# Fitting a nanobody to an N-acetyltransferase from Litoribacter

A phenylalanine sits on a helix crowded with lysines and glutamates, an oily spot in a highly charged surface. It belongs to our target, an N-acetyltransferase from Litoribacter, and the binder facing it is a 122-residue nanobody.

The target sequence, which may be one domain of the protein: MEAITFKRNLDQSNSSIVAVEQEKEVGRIEFSLQSSKLTINHTEVSPEKRGGELAKTLVFKTKELSEEKNIGIESNCPYAKKVLQKEKE

The starting nanobody: QVQLVETGGGLVQAGGSLRLSCAASGNISRIVNMGWYRQAPGKQRELVAAIFRGNITEYADSVQGRFTISRDNAKNAVYLQMNSLTPEDTAVYFCNAFKMLGAGGGASVRYWGQGTQVTVSS

The predicted pose of the binder on its target:
Amino acid sequence: MEAITFKRNLDQSNSSIVAVEQEKEVGRIEFSLQSSKLTINHTEVSPEKRGGELAKTLVFKTKELSEEKNIGIESNCPYAKKVLQKEKE
Amino acid sequence: QVQLVETGGGLVQAGGSLRLSCAASGNISRIVNMGWYRQAPGKQRELVAAIFRGNITEYADSVQGRFTISRDNAKNAVYLQMNSLTPEDTAVYFCNAFKMLGAGGGASVRYWGQGTQVTVSS
Repeated sequence: MEAITFKRNLDQSNSSIVAVEQEKEVGRIEFSLQSSKLTINHTEVSPEKRGGELAKTLVFKTKELSEEKNIGIESNCPYAKKVLQKEKE
Repeated sequence: QVQLVETGGGLVQAGGSLRLSCAASGNISRIVNMGWYRQAPGKQRELVAAIFRGNITEYADSVQGRFTISRDNAKNAVYLQMNSLTPEDTAVYFCNAFKMLGAGGGASVRYWGQGTQVTVSS
């Protein structure tokens, strides 16, 4: 298993964190940044990464970003919303 | 509360190796990742390496290929093997854990160890 590089592309409403493995994009999460909140819009991983932990990890990476910026987080993406709201995992 | 206990820092010559260890105890449920940050004098604390569920790993560009993060789930411990050290790796290394709180709405907390000094002489 190769290490994942997470690359941030921060551009207000067109922001993303991209997961790269051996120079190939294997997942990404798209979001908007506003002065008071980060809003997740889309979460996606390559088919071979489905059922693993990469999609959840991308959601948690955006949560880490929101903490760094001291802003709130919310989601229009149902998957990411569920990950953020889960209490017993 | 999560307690993090670090060991393994010290003084080493350039080209040498060190292995850092960090054990977590307390309320460790919902820890998303554990890892290592470092802070050199006059610089901001920066990510060195993190390990997530499913053994997904992340490394800073400056350490990739030289450092390896791993964990022992039975001991709730993470390890950082640091090879090919250079003076630029000199810093205080902090173990950390990122935990999601159970209140919903994405609340979280980051726990820090006390830090261990790594000094690489030329």

Residues are numbered sequentially along each chain, with no antibody numbering scheme. The structures are computer models, and every effect on binding is predicted from them rather than measured.

That phenylalanine is F60, and the nanobody meets it with V32 and M100. Of the three binding loops, CDR1 reaches the target's C-terminal tail, CDR2 lies between the helix and the N-terminus, and CDR3 covers the target's K63, E64 and E67. Mutations are always in the nanobody, and each is made on the working design, the best so far.

## 1. What does arginine do at position 54?

G to R at position 54, in CDR2, ranks lower than the start. The glycine only grazes the target's E53, while arginine rests against it without forming a salt bridge. The added contact doesn't explain the decline, but glycine permits backbone shapes that other residues resist, and the loop may need one.

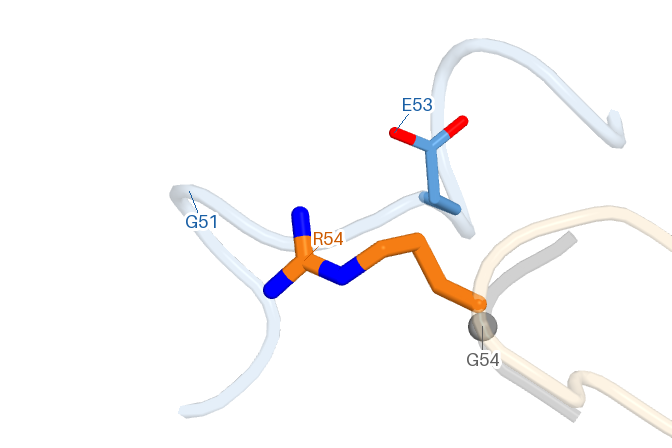
G to R at position 54 near the target's G51 and E53, with the old side chain gray, the new one orange and target residues blue. The close-ups each come from a single predicted structure, whose polar contacts are dashed; the text follows the consensus of the predictions, so the two can differ.

## 2. Can aromatic rings replace two arginines?

R to F at position 53 in CDR2, with R to Y at position 110 in CDR3, is predicted to be severely damaging. R53 lies against the target's E53, and R110 forms a salt bridge with its E64. With the rings in place, the model finds no trustworthy arrangement of the complex. Losing positive charge beside glutamates is a plausible cause, though we can't apportion the blame.

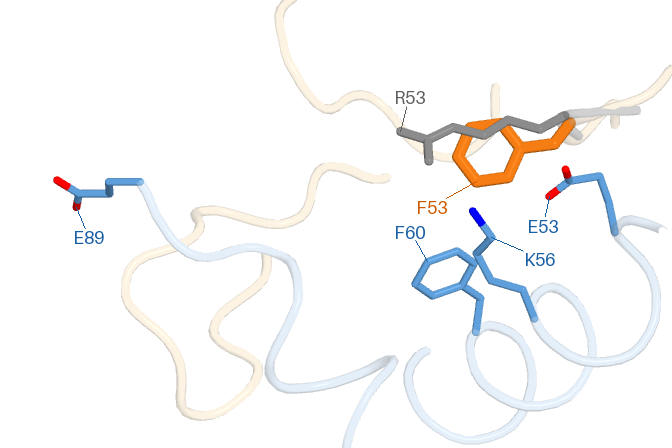
R to F at position 53, with the target's E53, K56, F60 and E89.

## 3. How does serine fare at position 33?

With N to S at position 33, in CDR1, the modelled interface deteriorates. Asparagine hydrogen-bonds to the target's E64, which the shorter serine hardly reaches. The likely cost is a bond lost with nothing to compensate.

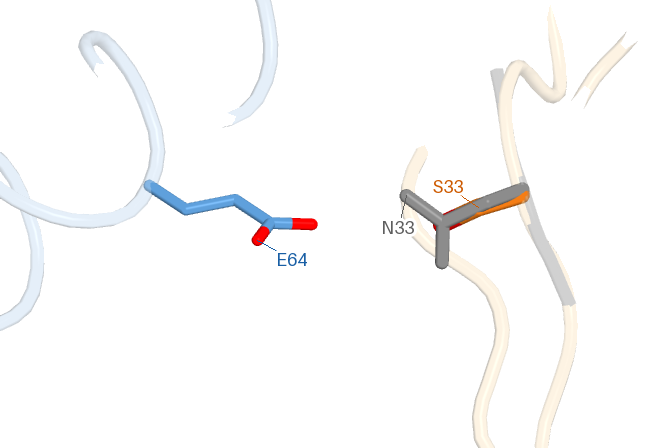
N to S at position 33, beside the target's E64.

## 4. What about a larger ring at position 52?

F to W at position 52, in CDR2, is predicted to stabilize the complex and becomes the working design. Phenylalanine covers the target's T57 and K61, and tryptophan extends that coverage to F60 and E64. Its broad ring probably buries more of the helix, including the carbon stems of the charged side chains.

There are apparent costs. The nanobody's E58 now sits near the like-charged E64, its R30 leaves E89, and its I56 leaves T57.

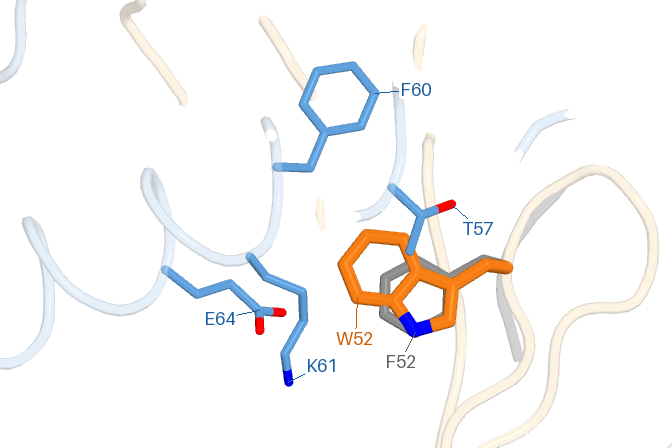
F to W at position 52, with the target's T57, F60, K61 and E64.

## 5. Does position 30 take a hydrophobic side chain?

R to I at position 30, in CDR1, ranks lower than the working design. Arginine leans on the target's E87 and hydrogen-bonds to its backbone. Isoleucine has no side-chain donor and merely brushes E87 and K88, suggesting that this polar tail suits a long, polar partner. The nanobody's F98 also loses touch with E67.

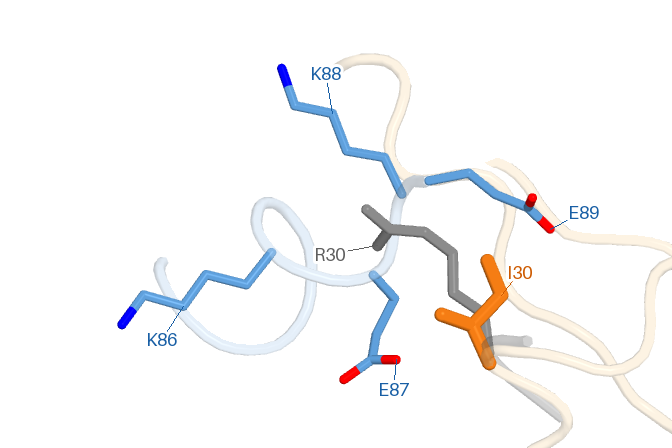
R to I at position 30, near the target's tail from K86 to E89.

## 6. What follows from aspartate at 30 and leucine at 56?

R to D at position 30 and I to L at position 56, in CDR2, are together predicted to destabilize the complex. Aspartate gives up the backbone hydrogen bond and puts a negative charge near the target's E87. Leucine keeps the target's E53 and L54 and gains T57, but lets go of I4 and F6. Either the repulsion or the altered packing could be responsible.

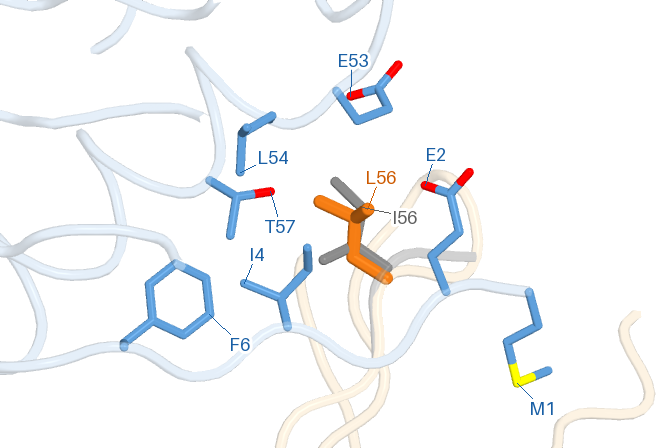
I to L at position 56, among target residues including I4, F6, E53, L54 and T57.

## 7. What do two methionines bring?

N to M at position 33, with G to M at position 105 in CDR3, is predicted to be advantageous, and both join the working design. M33 sacrifices the hydrogen bond to the target's E64 and scarcely contacts it. M105 settles against the target's K81, L84 and Q85, where glycine has no lasting contact. The nanobody's R110 also lies closer along E64.

The new packing may outweigh the lost bond, but neither methionine is tested alone, so the credit belongs to the pair.

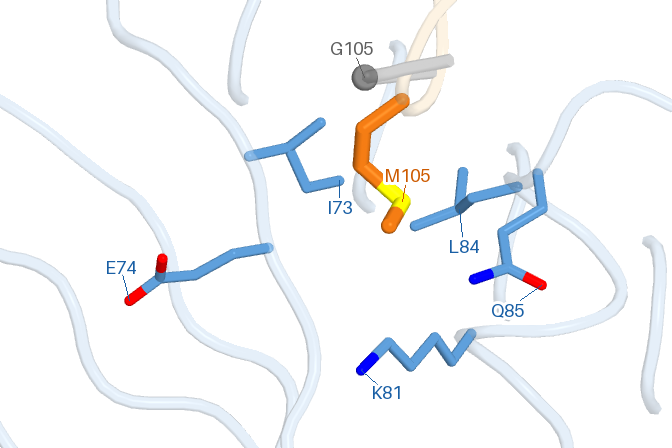
G to M at position 105, with target residues including K81, L84 and Q85.

## 8. How does proline behave at position 110?

R to P at position 110 ranks far lower. In the working design, this arginine forms salt bridges with the target's E64 and E67, while proline makes no persistent contact. Elsewhere, the nanobody's R53 trades E53 for a salt bridge with E87, and its M105 reaches I73. These gains apparently cannot offset the lost charge pairing, and proline may also strain the backbone.

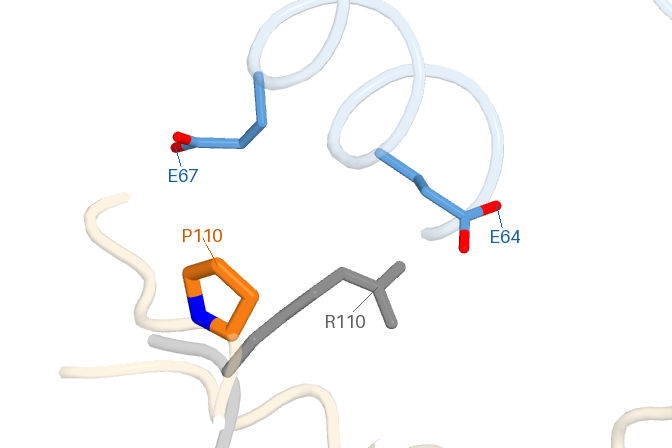
R to P at position 110, opposite the target's E64 and E67.

## 9. And glutamine at 107 with histidine at 110?

The modelled interface deteriorates with A to Q at position 107 and R to H at position 110, both in CDR3. Residue 107 only skims the target's K63, before and after. Histidine, shorter than arginine and mostly neutral, still touches E64 but loses the salt bridges. That loss is the likelier cause, though the mutations aren't separated.

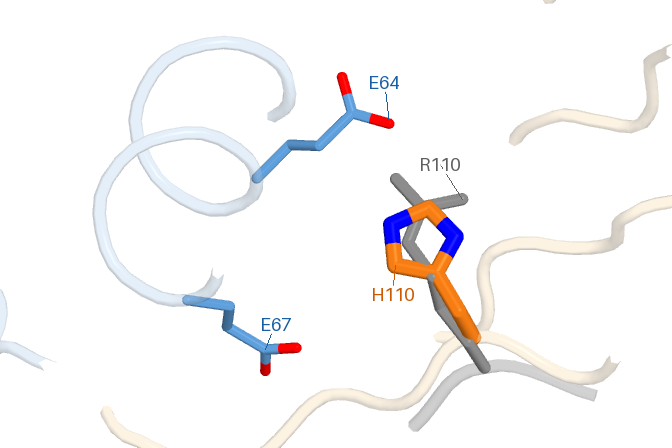
R to H at position 110, with the target's E64 and E67.

## 10. Does the methyl group at position 57 matter?

T to S at position 57, in CDR2, is predicted to be tolerated, ranking about level, so the working design keeps threonine. Both residues hydrogen-bond to the target's I4 backbone through their own backbone, which probably makes the methyl dispensable. The nanobody's R30 loses its bond to E87 without an evident net cost.

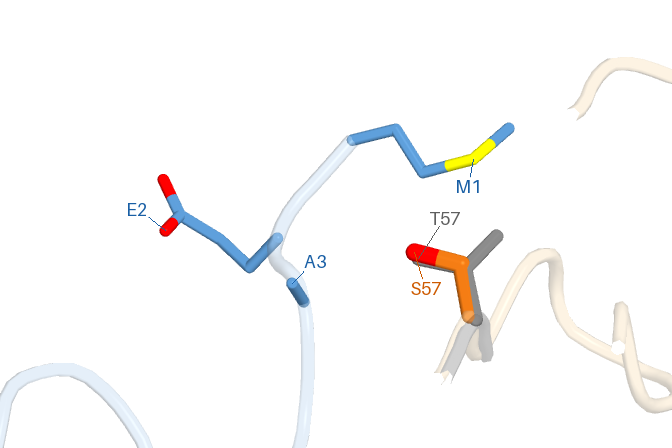
T to S at position 57, near the target's M1, E2 and A3.

## 11. Can position 56 carry a charge?

I to R at position 56 is predicted to destabilize the complex severely. Isoleucine nestles among the target's M1, I4, F6, E53 and L54, and the arginine design yields no reliable binding geometry. Despite the nearby glutamate, this pocket is mostly hydrophobic and probably a poor home for a long, charged side chain.

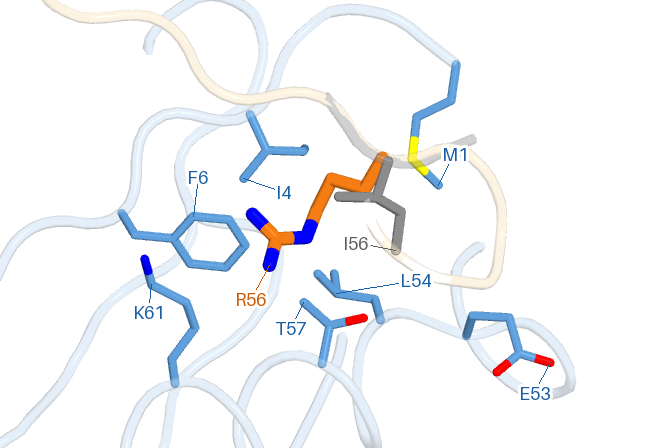
I to R at position 56, laid onto the working design's pose, with target residues including M1, I4, F6, E53 and L54.

## 12. What does tyrosine do at position 102?

G to Y at position 102, in CDR3, leaves the ranking essentially unchanged and isn't carried forward. Glycine is at the fringe of the target's K86 and E87, while tyrosine presses against both and hydrogen-bonds to the E87 backbone. However, the nanobody's R30 loses its own bond to that backbone, so one contact may simply replace another.

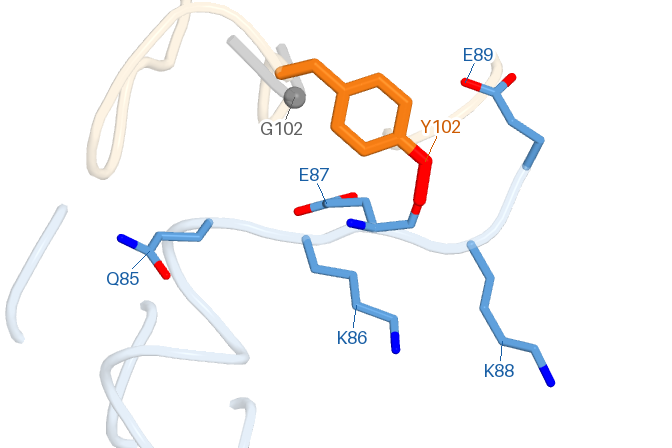
G to Y at position 102, along the target's Q85 to E89.

## 13. How do lysine at 30 and aspartate at 106 combine?

R to K at position 30, with G to D at position 106 in CDR3, ranks lower. Lysine keeps the charge but loses the hydrogen bond to the target's E87, and only skirts the tail. Aspartate retains glycine's backbone bond to the target's K63 and adds a salt bridge there, but drops a backbone bond with L84. The nanobody's F98 and S108 also come away from K63. The new salt bridge seems too little to repay these losses.

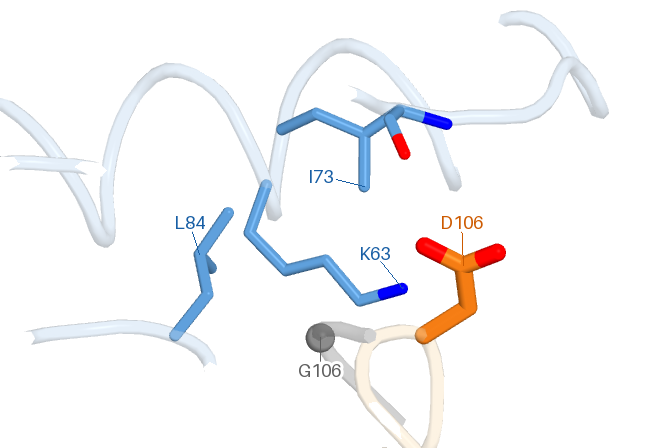
G to D at position 106, with the target's K63, I73 and L84.

## 14. What happens without a side chain at position 103?

With A to G at position 103, in CDR3, the modelled interface improves, and this becomes the working design. Alanine has only marginal contact with the target's K86, whereas glycine forms a backbone-to-backbone hydrogen bond with Q85. The extra flexibility probably lets the loop turn toward that partner.

The nanobody's R30 shifts its hydrogen bond from the E87 backbone to that of K86 and rests against K88. Its M105 loses contact with Q85.

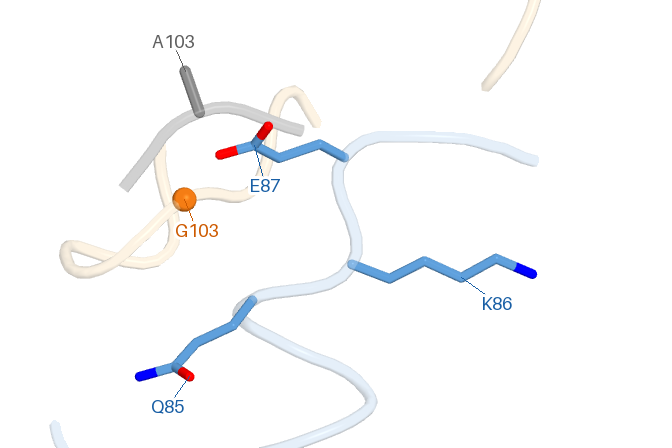
A to G at position 103, beside the target's Q85, K86 and E87.

## 15. What about leucine at 56 with tyrosine at 108?

I to L at position 56, with S to Y at position 108 in CDR3, is predicted to be highly damaging. In the working design, I56 fills its pocket while S108 touches the target's K63 and hydrogen-bonds to E67. The mutant has no dependable modelled arrangement. Leucine may fit poorly, or tyrosine may crowd the helix, but there are no new contacts to tell us.

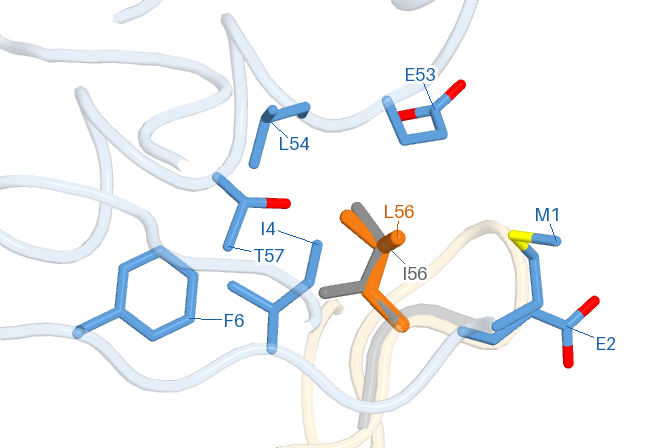
I to L at position 56, with target residues including M1, I4, F6, E53 and L54.

## 16. How does histidine fare at position 54?

G to H at position 54 ranks far lower. Glycine just brushes the target's M1 and E53, while histidine sits against E53. Farther away, the nanobody's R30 loses K86 and K88, and its G103 loses the bond to Q85. As with arginine here, a side chain may disturb the loop, perhaps shifting the whole nanobody.

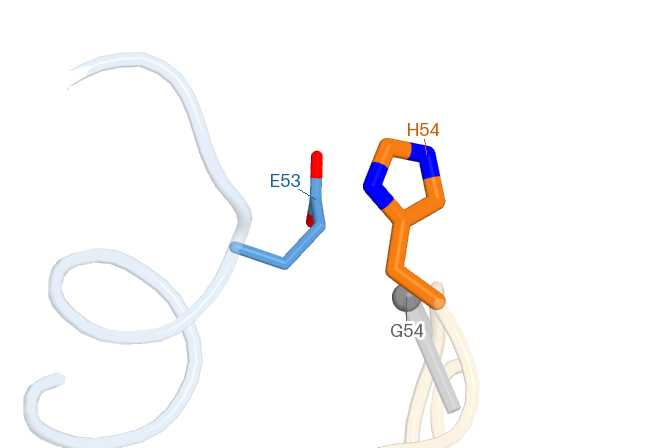
G to H at position 54, next to the target's E53.

## 17. Are arginine and lysine interchangeable at position 53?

R to K at position 53 is predicted to destabilize the complex. Arginine lies against the target's E53, but lysine only grazes E53 and T57, and the bond from the nanobody's G103 to Q85 disappears. Since the charge is unchanged, arginine's reach and flat tip probably matter.

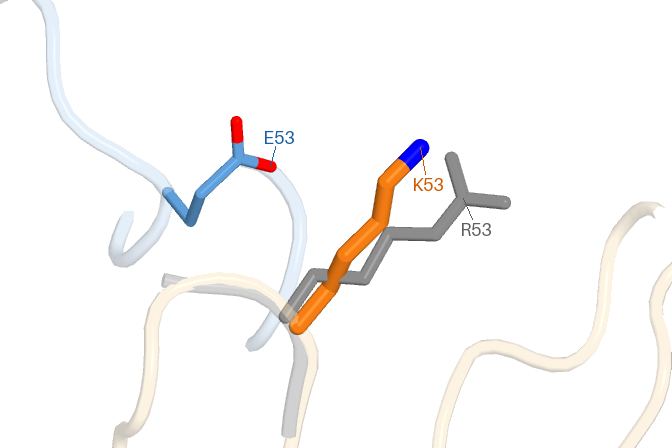
R to K at position 53, with the target's E53.

## 18. What does valine do at position 56?

The modelled interface deteriorates sharply with I to V at position 56. One carbon smaller, valine keeps the target's I4, F6, E53 and L54 but loses M1. The nanobody's R53 and M100 gain contacts with E87, while its R30 and G103 lose their hydrogen bonds to K86 and Q85. These distant changes suggest that an underfilled pocket reseats the binder, so isoleucine stays.

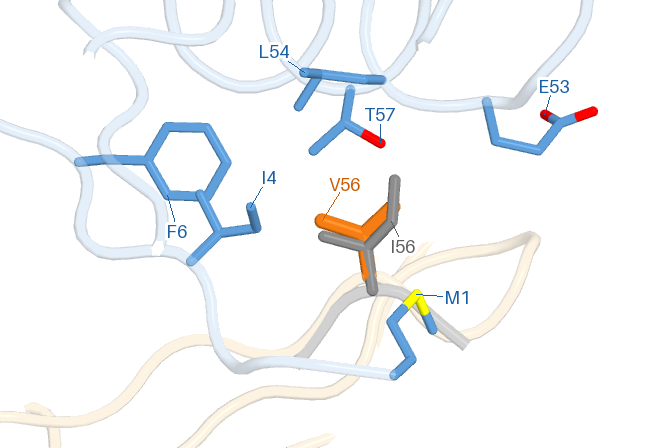
I to V at position 56, among the target's M1, I4, F6, E53, L54 and T57.

## What this target wants from a binder

The best design overall is design 14, which ranks far higher than the start and has a confidently predicted interface. It carries N to M at position 33, F to W at position 52, A to G at position 103 and G to M at position 105.

Its sequence: QVQLVETGGGLVQAGGSLRLSCAASGNISRIVMMGWYRQAPGKQRELVAAIWRGNITEYADSVQGRFTISRDNAKNAVYLQMNSLTPEDTAVYFCNAFKMLGGGMGASVRYWGQGTQVTVSS

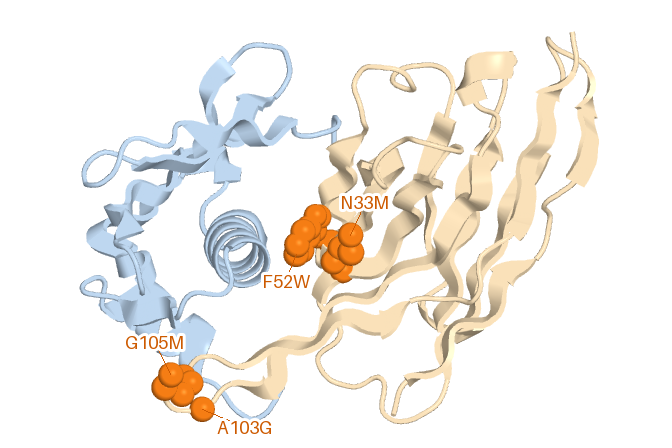
The final complex, with the target pale blue, the nanobody pale orange and side chains that differ from the start as orange spheres.

The predictions favor broad hydrophobic coverage around the target's F60, supplied by the nanobody's W52 alongside V32 and M100. In the pocket by the target's I4, F6 and L54, they favor isoleucine at position 56, where every design with a substitute ranks lower. The two methionines are supported only as a pair, and neither is a firm contact in the final model.

Around that core, the models prefer arginine at position 110 for the target's E64, at 53 for E53 and at 30 for the tail backbone. The nanobody's E58 pairs with K61, its S108 bonds to E67, and its F98 covers K63 and E64, though none is tested alone. Backbone hydrogen bonds from positions 57, 103 and 106 complete the interface, and glycine is favored at both 54 and 103.

The predictions argue against bulky residues at 54, charge or a smaller side chain at 56, and replacing those arginines, even with lysine at 53. They also warn against judging a mutation by its new contacts alone, since a local gain here often comes with a loss in another loop.